# Nanobody variants against a Pseudovibrio phage head-tail joining protein

Target, the phage head-tail joining protein from Pseudovibrio: MRAGWLRNKVQVEREMQTPDGAGGVSVEWQIIAAIRGELRMSKGKEVVSSGQIEASAMGTVSLRYSTVTASITEADRVVVDGIPMNIRSVRDPEGRKRRIELIVERGVAQ

Starting nanobody (VHH): EVQLVESGGGLVQAGGFLRLSCELRGSTLGDYAMAWFRQAPGKEREFVAGMNEVIIQAEFVKGRFTISRDNAKSTVYLQMSSLKPEDTAIYFCARGEYDDFIPEAGEFDYWGRGTQVTVSS

The predicted pose of the binder on its target:
């Protein structure tokens, strides 16, 4: 009964860097969790600054609290029902260790 | 009755190979997240690798172990290569919710008895 409202498929991914032998690095995303969650999209807001237009969709992803989901940072990302999203902030509402909320942003399609 | 039966453990030299098997009896393999965990003496169980529709591997495993499944045999495999003495542990097969795959031991409901892997230097 508790999982019945968590309808979205959420992959949590973490960046892993591997030296390429030429003074640079290769970056690979690893999946660190694949769980049900809830995505709620808020109204997208366009931001125009210094000639850059960002018509992005902001949202909140709610995940069950666990040691793994509590380790999520803004350096990680999520893929929600196949759509990659950047994490802007991470919170544990009221410090209750019940769920993790991610403020997420989908980029502008050009 | 749901049962997880591991096999394939043993003694192997460093740099060697092993293939662990886990047969799921009493239910359909594809309906679940399946995972391997390991536990060395005096340590907590740690996640090794697991899968539902995607594969998740612990960082220490990358490049050395491969998880796979054979639905016809209701069996999940862990192909282990480049084994190191620090890989010595009891390896456990575990079953969890298909859509709720978090690589933590507390997220898995059914466990096998484990199979010992010993890597000599």
């Amino acid at each position: 009964m508790r999982a019945g409202w968590l309808r979205n498929k959420v992959q949590v991914e973490r960046e892993m860097q591997t030296p390429d032998g030429a003074g640079g690095v290769s970056v690979e995303w690893q999946i660190i969790a694949a769980i049900r969650g809830e995505l709620r999209m808020s109204k997208g807001k366009e931001v125009v600054s210094s000639g850059q237009i960002e018509a992005s969709a902001m949202g909140t992803v709610s995940l069950r609290y666990s040691t793994v989901t509590a380790s999520i940072t803004e350096a990680d990302r999520v893929v929600v029902d196949g759509i990659p999203m950047n994490i802007r902030s991470v919170r544990d509402p009221e410090g209750r260790k019940r769920r993790i909320e991610l403020i997420v942003e989908r980029g502008v399609a050009q | 009755e749901v049962q997880l039966v591991e096999s394939g453990g043993g003694l192997v030299q460093a740099g060697g190979f092993l293939r662990l098997s886990c047969e799921l009896r009493g239910s359909t393999l594809g309906d679940y997240a399946m995972a391997w965990f390991r536990q060395a003496p005096g340590k907590e169980r740690e996640f090794v690798a697991g899968m539902n529709e995607v594969i998740i591997q612990a960082e220490f495993v990358k490049g050395r172990f491969t998880i796979s499944r054979d639905n016809a045999k209701s069996t999940v495999y862990l192909q282990m290569s480049s084994l190191k003495p620090e890989d010595t542990a009891i390896y456990f097969c575990a079953r969890g919710e298909y859509d709720d795959f978090i690589p933590e031991a507390g997220e898995f409901d059914y466990w096998g008895r484990g199979t010992q892997v010993t890597v000599s230097s």

The site centres on the target strand from I31 to R36, which offers hydrophobic side chains and backbone groups for hydrogen bonding. Nearby are the target's K9 and R64, positively charged like R36, and the helical T67 and V68. The binder engages this surface mainly through CDR2 and CDR3. Numbering is sequential along each chain and follows no antibody scheme.

All structures and shifts in binding are computed predictions, with no measurement to confirm them. Each round starts from the best design so far and is compared with it.

## 1. I102D/P103L

Predicted affinity (I102D/P103L): a decline from the starting design. In the binder's CDR3, I102 lies against target I35 and V68, and P103 against target I32, A33 and V68. The variant cannot be placed reliably on the target. A charge in this hydrophobic patch or the loss of proline's rigidity could be responsible, and neither change is kept.

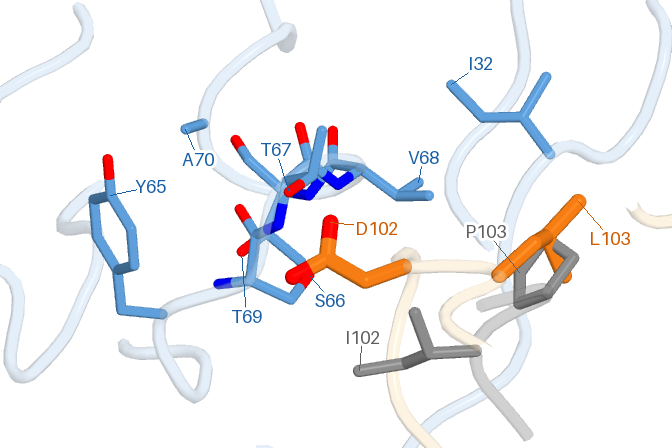
I102D/P103L is overlaid on the earlier pose near target I32 and V68, with old side chains gray, new ones orange and target residues blue. The close-ups each come from a single predicted structure, whose polar contacts are dashed; the description keeps to bonds found in a majority of the models.

## 2. F101Y

The F101Y variant is expected to lose affinity for the target. Binder F101, in CDR3, rests on target A34, and their backbones share a hydrogen bond. Tyrosine adds only a hydroxyl, yet no dependable binding geometry emerges. The position may have little room for a longer, more polar ring, and the change is dropped.

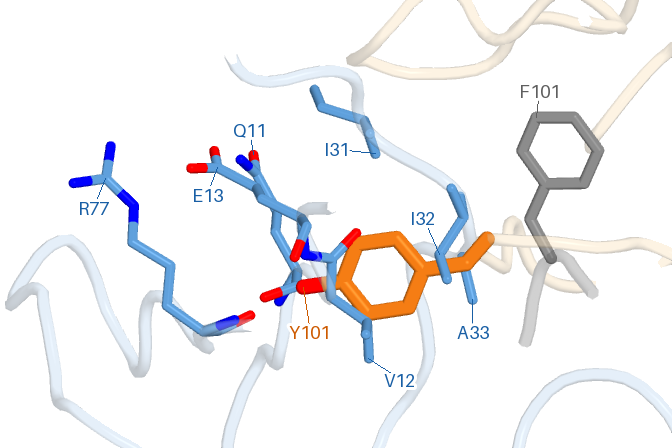
F101Y is overlaid on the earlier pose beside target Q11, I31, I32 and A33.

## 3. D99T

With D99T, modelled binding worsens. Binder D99, in CDR3, holds target R36 through a salt bridge, packing and a hydrogen bond between backbones. The variant's placement is uncertain, but threonine has no charge to pair with arginine, which probably accounts for the decline. The starting design remains the best so far.

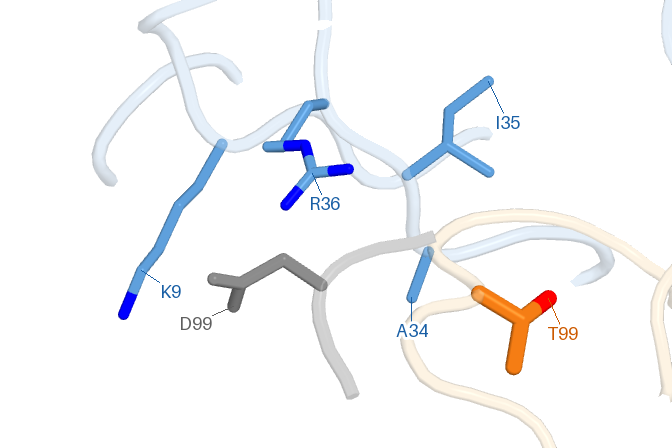
D99T is overlaid on the earlier pose near target K9, I35 and R36.

## 4. E59F/F101L

Predicted affinity (E59F/F101L): a large improvement over the starting design. In CDR2, E59 lies against target M16, whereas the new F59 lies against target T18 and E28. In CDR3, L101 gives up the ring's packing on target A34 but keeps the backbone hydrogen bond.

Elsewhere, binder N52 gains a hydrogen bond to the backbone of target A34, binder V54 meets the same alanine, and binder D100 meets target I35. Binder D99 stops packing against target R36. A smaller residue at 101 may let both loops settle against the strand, though this round alone cannot divide the credit. Both changes are carried forward.

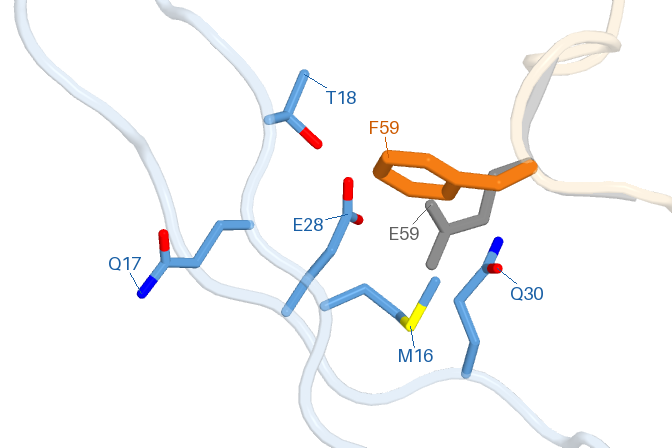
E59F is shown near target M16, T18 and E28, with the old binder overlaid on the new pose.

## 5. E53D/F59E

The E53D/F59E variant is expected to keep roughly the affinity of the best design so far. In CDR2, the shorter D53 retains the salt bridge to target K9 but not the packing against it. E59 leaves target T18 and E28 and only grazes Q17, while binder V54 loses target A34.

Returning to glutamate at 59 costs nothing evident in this pairing, which points toward F101L as the source of the previous gain. Neither change is adopted.

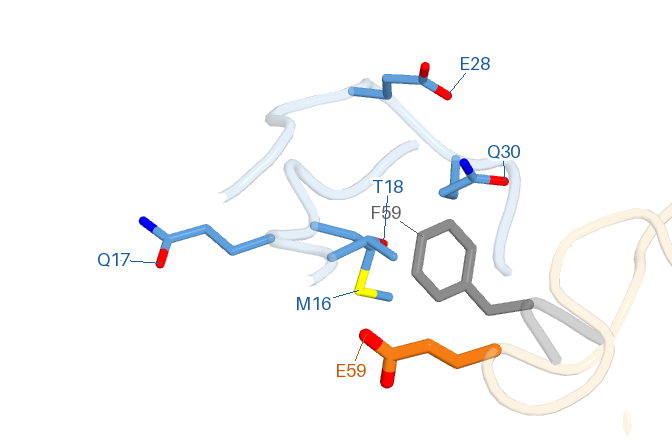
F59E is shown with target M16, Q17, T18 and E28.

## 6. E53S

With E53S, computed binding worsens sharply. Binder E53 lies along target K9 and forms a salt bridge with it, while the serine variant finds no reliable placement. Since aspartate is tolerated in round 5, negative charge seems to matter more here than length. E53 stays.

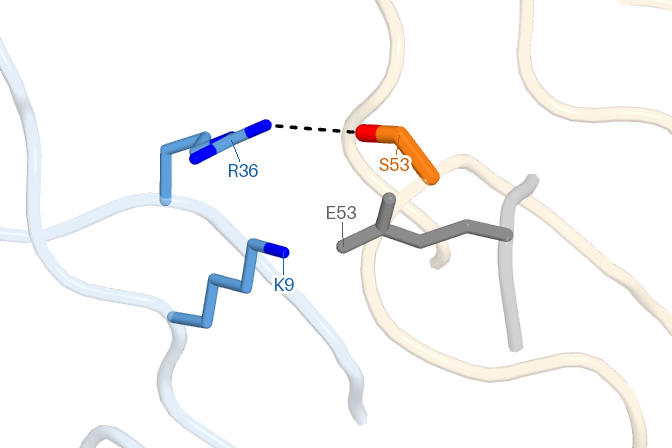
E53S is shown with target K9 and R36.

## 7. L101Y/I102V

Predicted affinity (L101Y/I102V): a steep decline from the best design so far. Binder L101 bonds to the backbone of target A34, and binder I102 covers target I35 and V68. The new complex is too uncertain for its contacts to be read. Tyrosine at 101 is also unfavorable in round 2, but the smaller valine may add to the loss by covering less of the patch. Both changes are discarded.

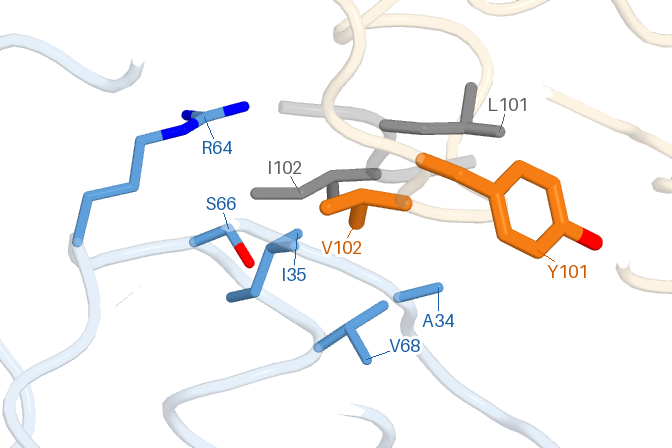
L101Y/I102V is shown with target A34, I35 and V68.

## 8. F59K

The F59K variant is predicted to bind about as well as the best design so far. Binder F59 touches target T18 and E28, whereas lysine makes no lasting contact, and binder V54 again parts from target A34. The ring's contacts therefore appear to contribute little. With no gain from the change, F59 is retained.

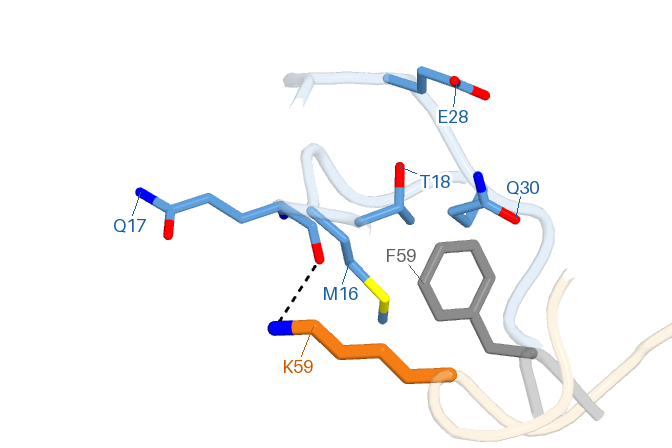
F59K is shown with target M16, T18 and E28.

## 9. E104I

With E104I, modelled binding improves. In the starting design this CDR3 glutamate hydrogen-bonds to target T67 and V68, but in the best design so far it only leans on V68. Isoleucine packs against both of these helix residues. A branched hydrophobic side chain plausibly suits their methyl groups better than a carboxylate left without bonding partners. E104I is carried forward with E59F/F101L.

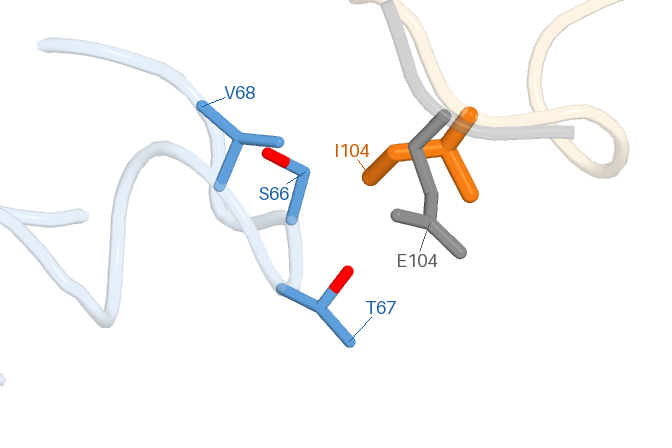
E104I is shown with target S66, T67 and V68.

## 10. I104L

Predicted affinity (I104L): no real departure from the best design so far. Leucine keeps the contact with target V68 and loses the one with T67. This suggests that nonpolar contact with V68 matters more than the exact branching of the side chain. I104 stays.

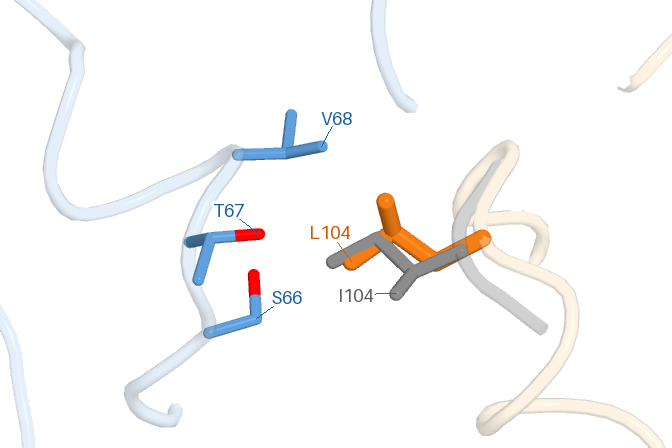
I104L is shown with target S66, T67 and V68.

## 11. Y98S

The Y98S variant is expected to gain affinity for the target. Binder Y98, in CDR3, lies against R2 near the target's N-terminus. Serine has no persistent partner on the target, but the neighboring binder D99 regains its packing against target R36.

Removing the bulky ring may let the loop sit more comfortably, although the contacts do not establish the cause. Y98S joins the changes carried forward.

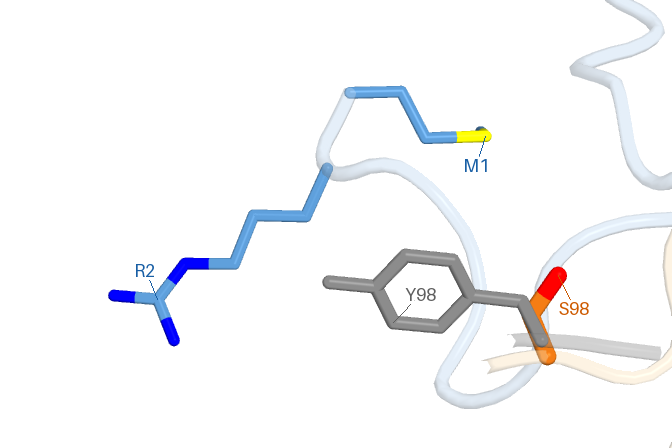
Y98S is shown with target M1 and R2.

## 12. P103A

With P103A, predicted binding becomes much weaker. Binder P103 sits against target I32, which alanine hardly reaches, and binder D99 loses its packing on target R36. Proline restricts the backbone as well as supplying a nonpolar surface, so the size of the loss may reflect a less well organized CDR3. P103 is retained.

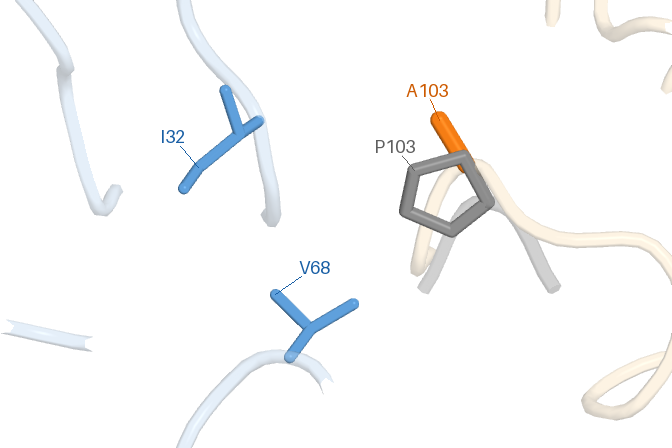
P103A is shown with target I32 and V68.

## 13. L101A

Predicted affinity (L101A): a decline from the best design so far. The backbone hydrogen bond to target A34 survives. Binder I56 gains contact with target I32 and binder P103 with target V68, while binder D99 no longer packs against target R36.

These contacts do not readily explain the loss. Taken with the phenylalanine and tyrosine variants, the result suggests that 101 is best served by a medium-sized aliphatic side chain. L101 stays.

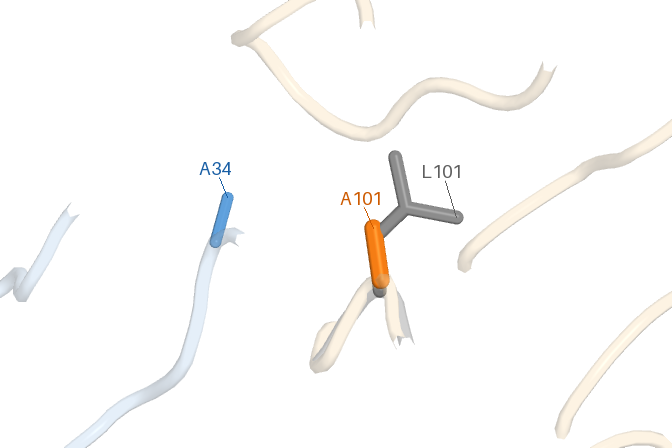
L101A is shown with target A34.

## 14. E53D/D100V

The E53D/D100V variant is expected to lose a great deal of affinity. Binder D53 keeps both the packing and the salt bridge with target K9. In CDR3, V100 still touches target I35 but lacks the aspartate's salt bridge to target R64 and its hydrogen bond to the backbone of target R36. Binder L101 gains packing on target A34, and binder F59 leaves target M16.

D100V is not tested alone, but its lost polar bonds are the likelier cause, given that E53D is tolerated in round 5. Neither change is kept.

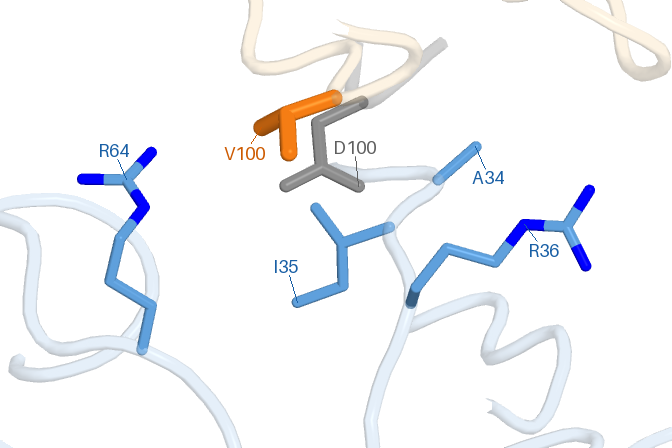
D100V is shown with target I35, R36 and R64.

## 15. D99W

With D99W, computed binding falls steeply. The change removes the aspartate that lies against target R36 and pairs with its charge, and no trustworthy arrangement of the complex results. Both small threonine and large tryptophan fare poorly here, so the missing charge is the probable common cause, perhaps compounded by bulk. D99 stays.

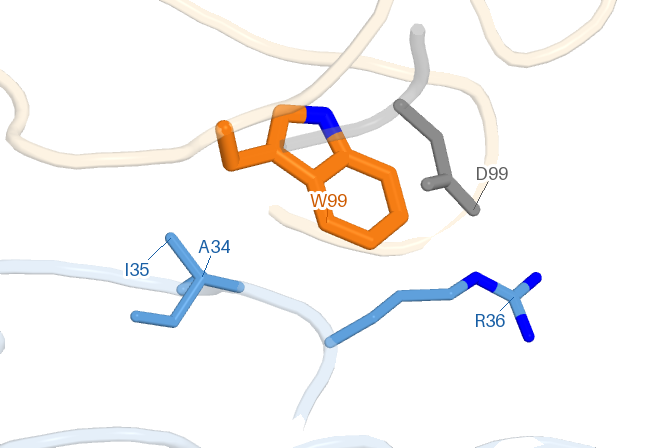
D99W is overlaid on the earlier pose beside target A34, I35 and R36.

## 16. N52M

Predicted affinity (N52M): a large decline from the best design so far. Binder N52, in CDR2, hydrogen-bonds to the backbone of target A34, whereas methionine only brushes that residue. The strand backbone probably needs a polar partner here, and methionine cannot stand in for the amide. N52 is retained.

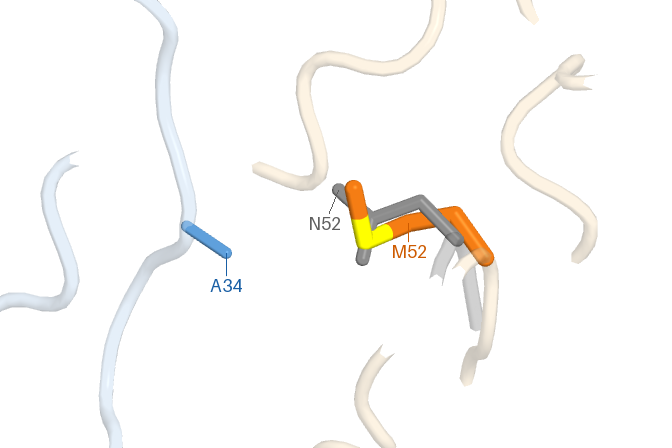
N52M is shown with target A34.

## 17. F59S

The F59S variant is expected to keep about the same affinity. In the best design so far, binder F59 rests on target M16 and T18. Serine makes no stable contact, and binder D99 loses its packing on target R36, so neither interaction seems essential. Position 59 tolerates acidic, basic and small polar residues, which strengthens the inference that F101L drives the gain in round 4. The change is not adopted.

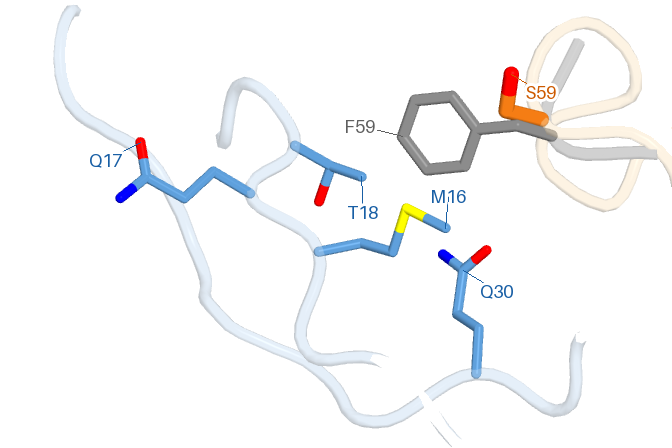
F59S is shown with target M16, Q17 and T18.

## The best design and what the target wants

The best design overall is E59F/Y98S/F101L/E104I: EVQLVESGGGLVQAGGFLRLSCELRGSTLGDYAMAWFRQAPGKEREFVAGMNEVIIQAFFVKGRFTISRDNAKSTVYLQMSSLKPEDTAIYFCARGESDDLIPIAGEFDYWGRGTQVTVSS

It is predicted to bind far better than the starting design, and its modelled interface carries moderate confidence.

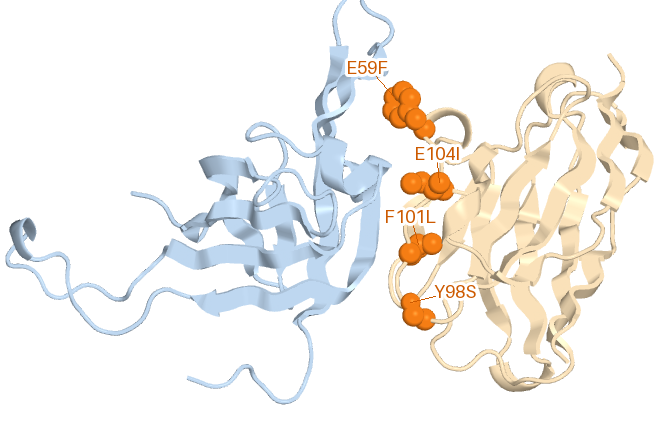
The whole final complex is shown with the target pale blue, the binder pale orange and the side chains of E59F/Y98S/F101L/E104I as orange spheres.

The predictions favor a binder that meets the target's basic residues with acids: position 53 against target K9, D99 against target R36 and D100 against target R64. Either glutamate or aspartate appears to serve at 53. Binder E107 also pairs with target R64, but is not varied. Hydrogen bonds to the target strand's backbone are favored too, from binder N52 and the backbone of 101 to A34, and from binder D100 to R36.

For the hydrophobic part of the site, the models favor leucine at binder position 101, proline at 103 against target I32, and isoleucine or leucine at 104 against target V68. Binder V54, I56 and I102 cover further nonpolar surface, though none is tested alone. Serine is preferred to tyrosine at 98, and 59 accepts varied chemistry.

The predictions argue against removing the charge at binder positions 53, 99 or 100, replacing the amide at 52 with a nonpolar group, putting an aromatic ring or alanine at 101, and giving up the proline at 103.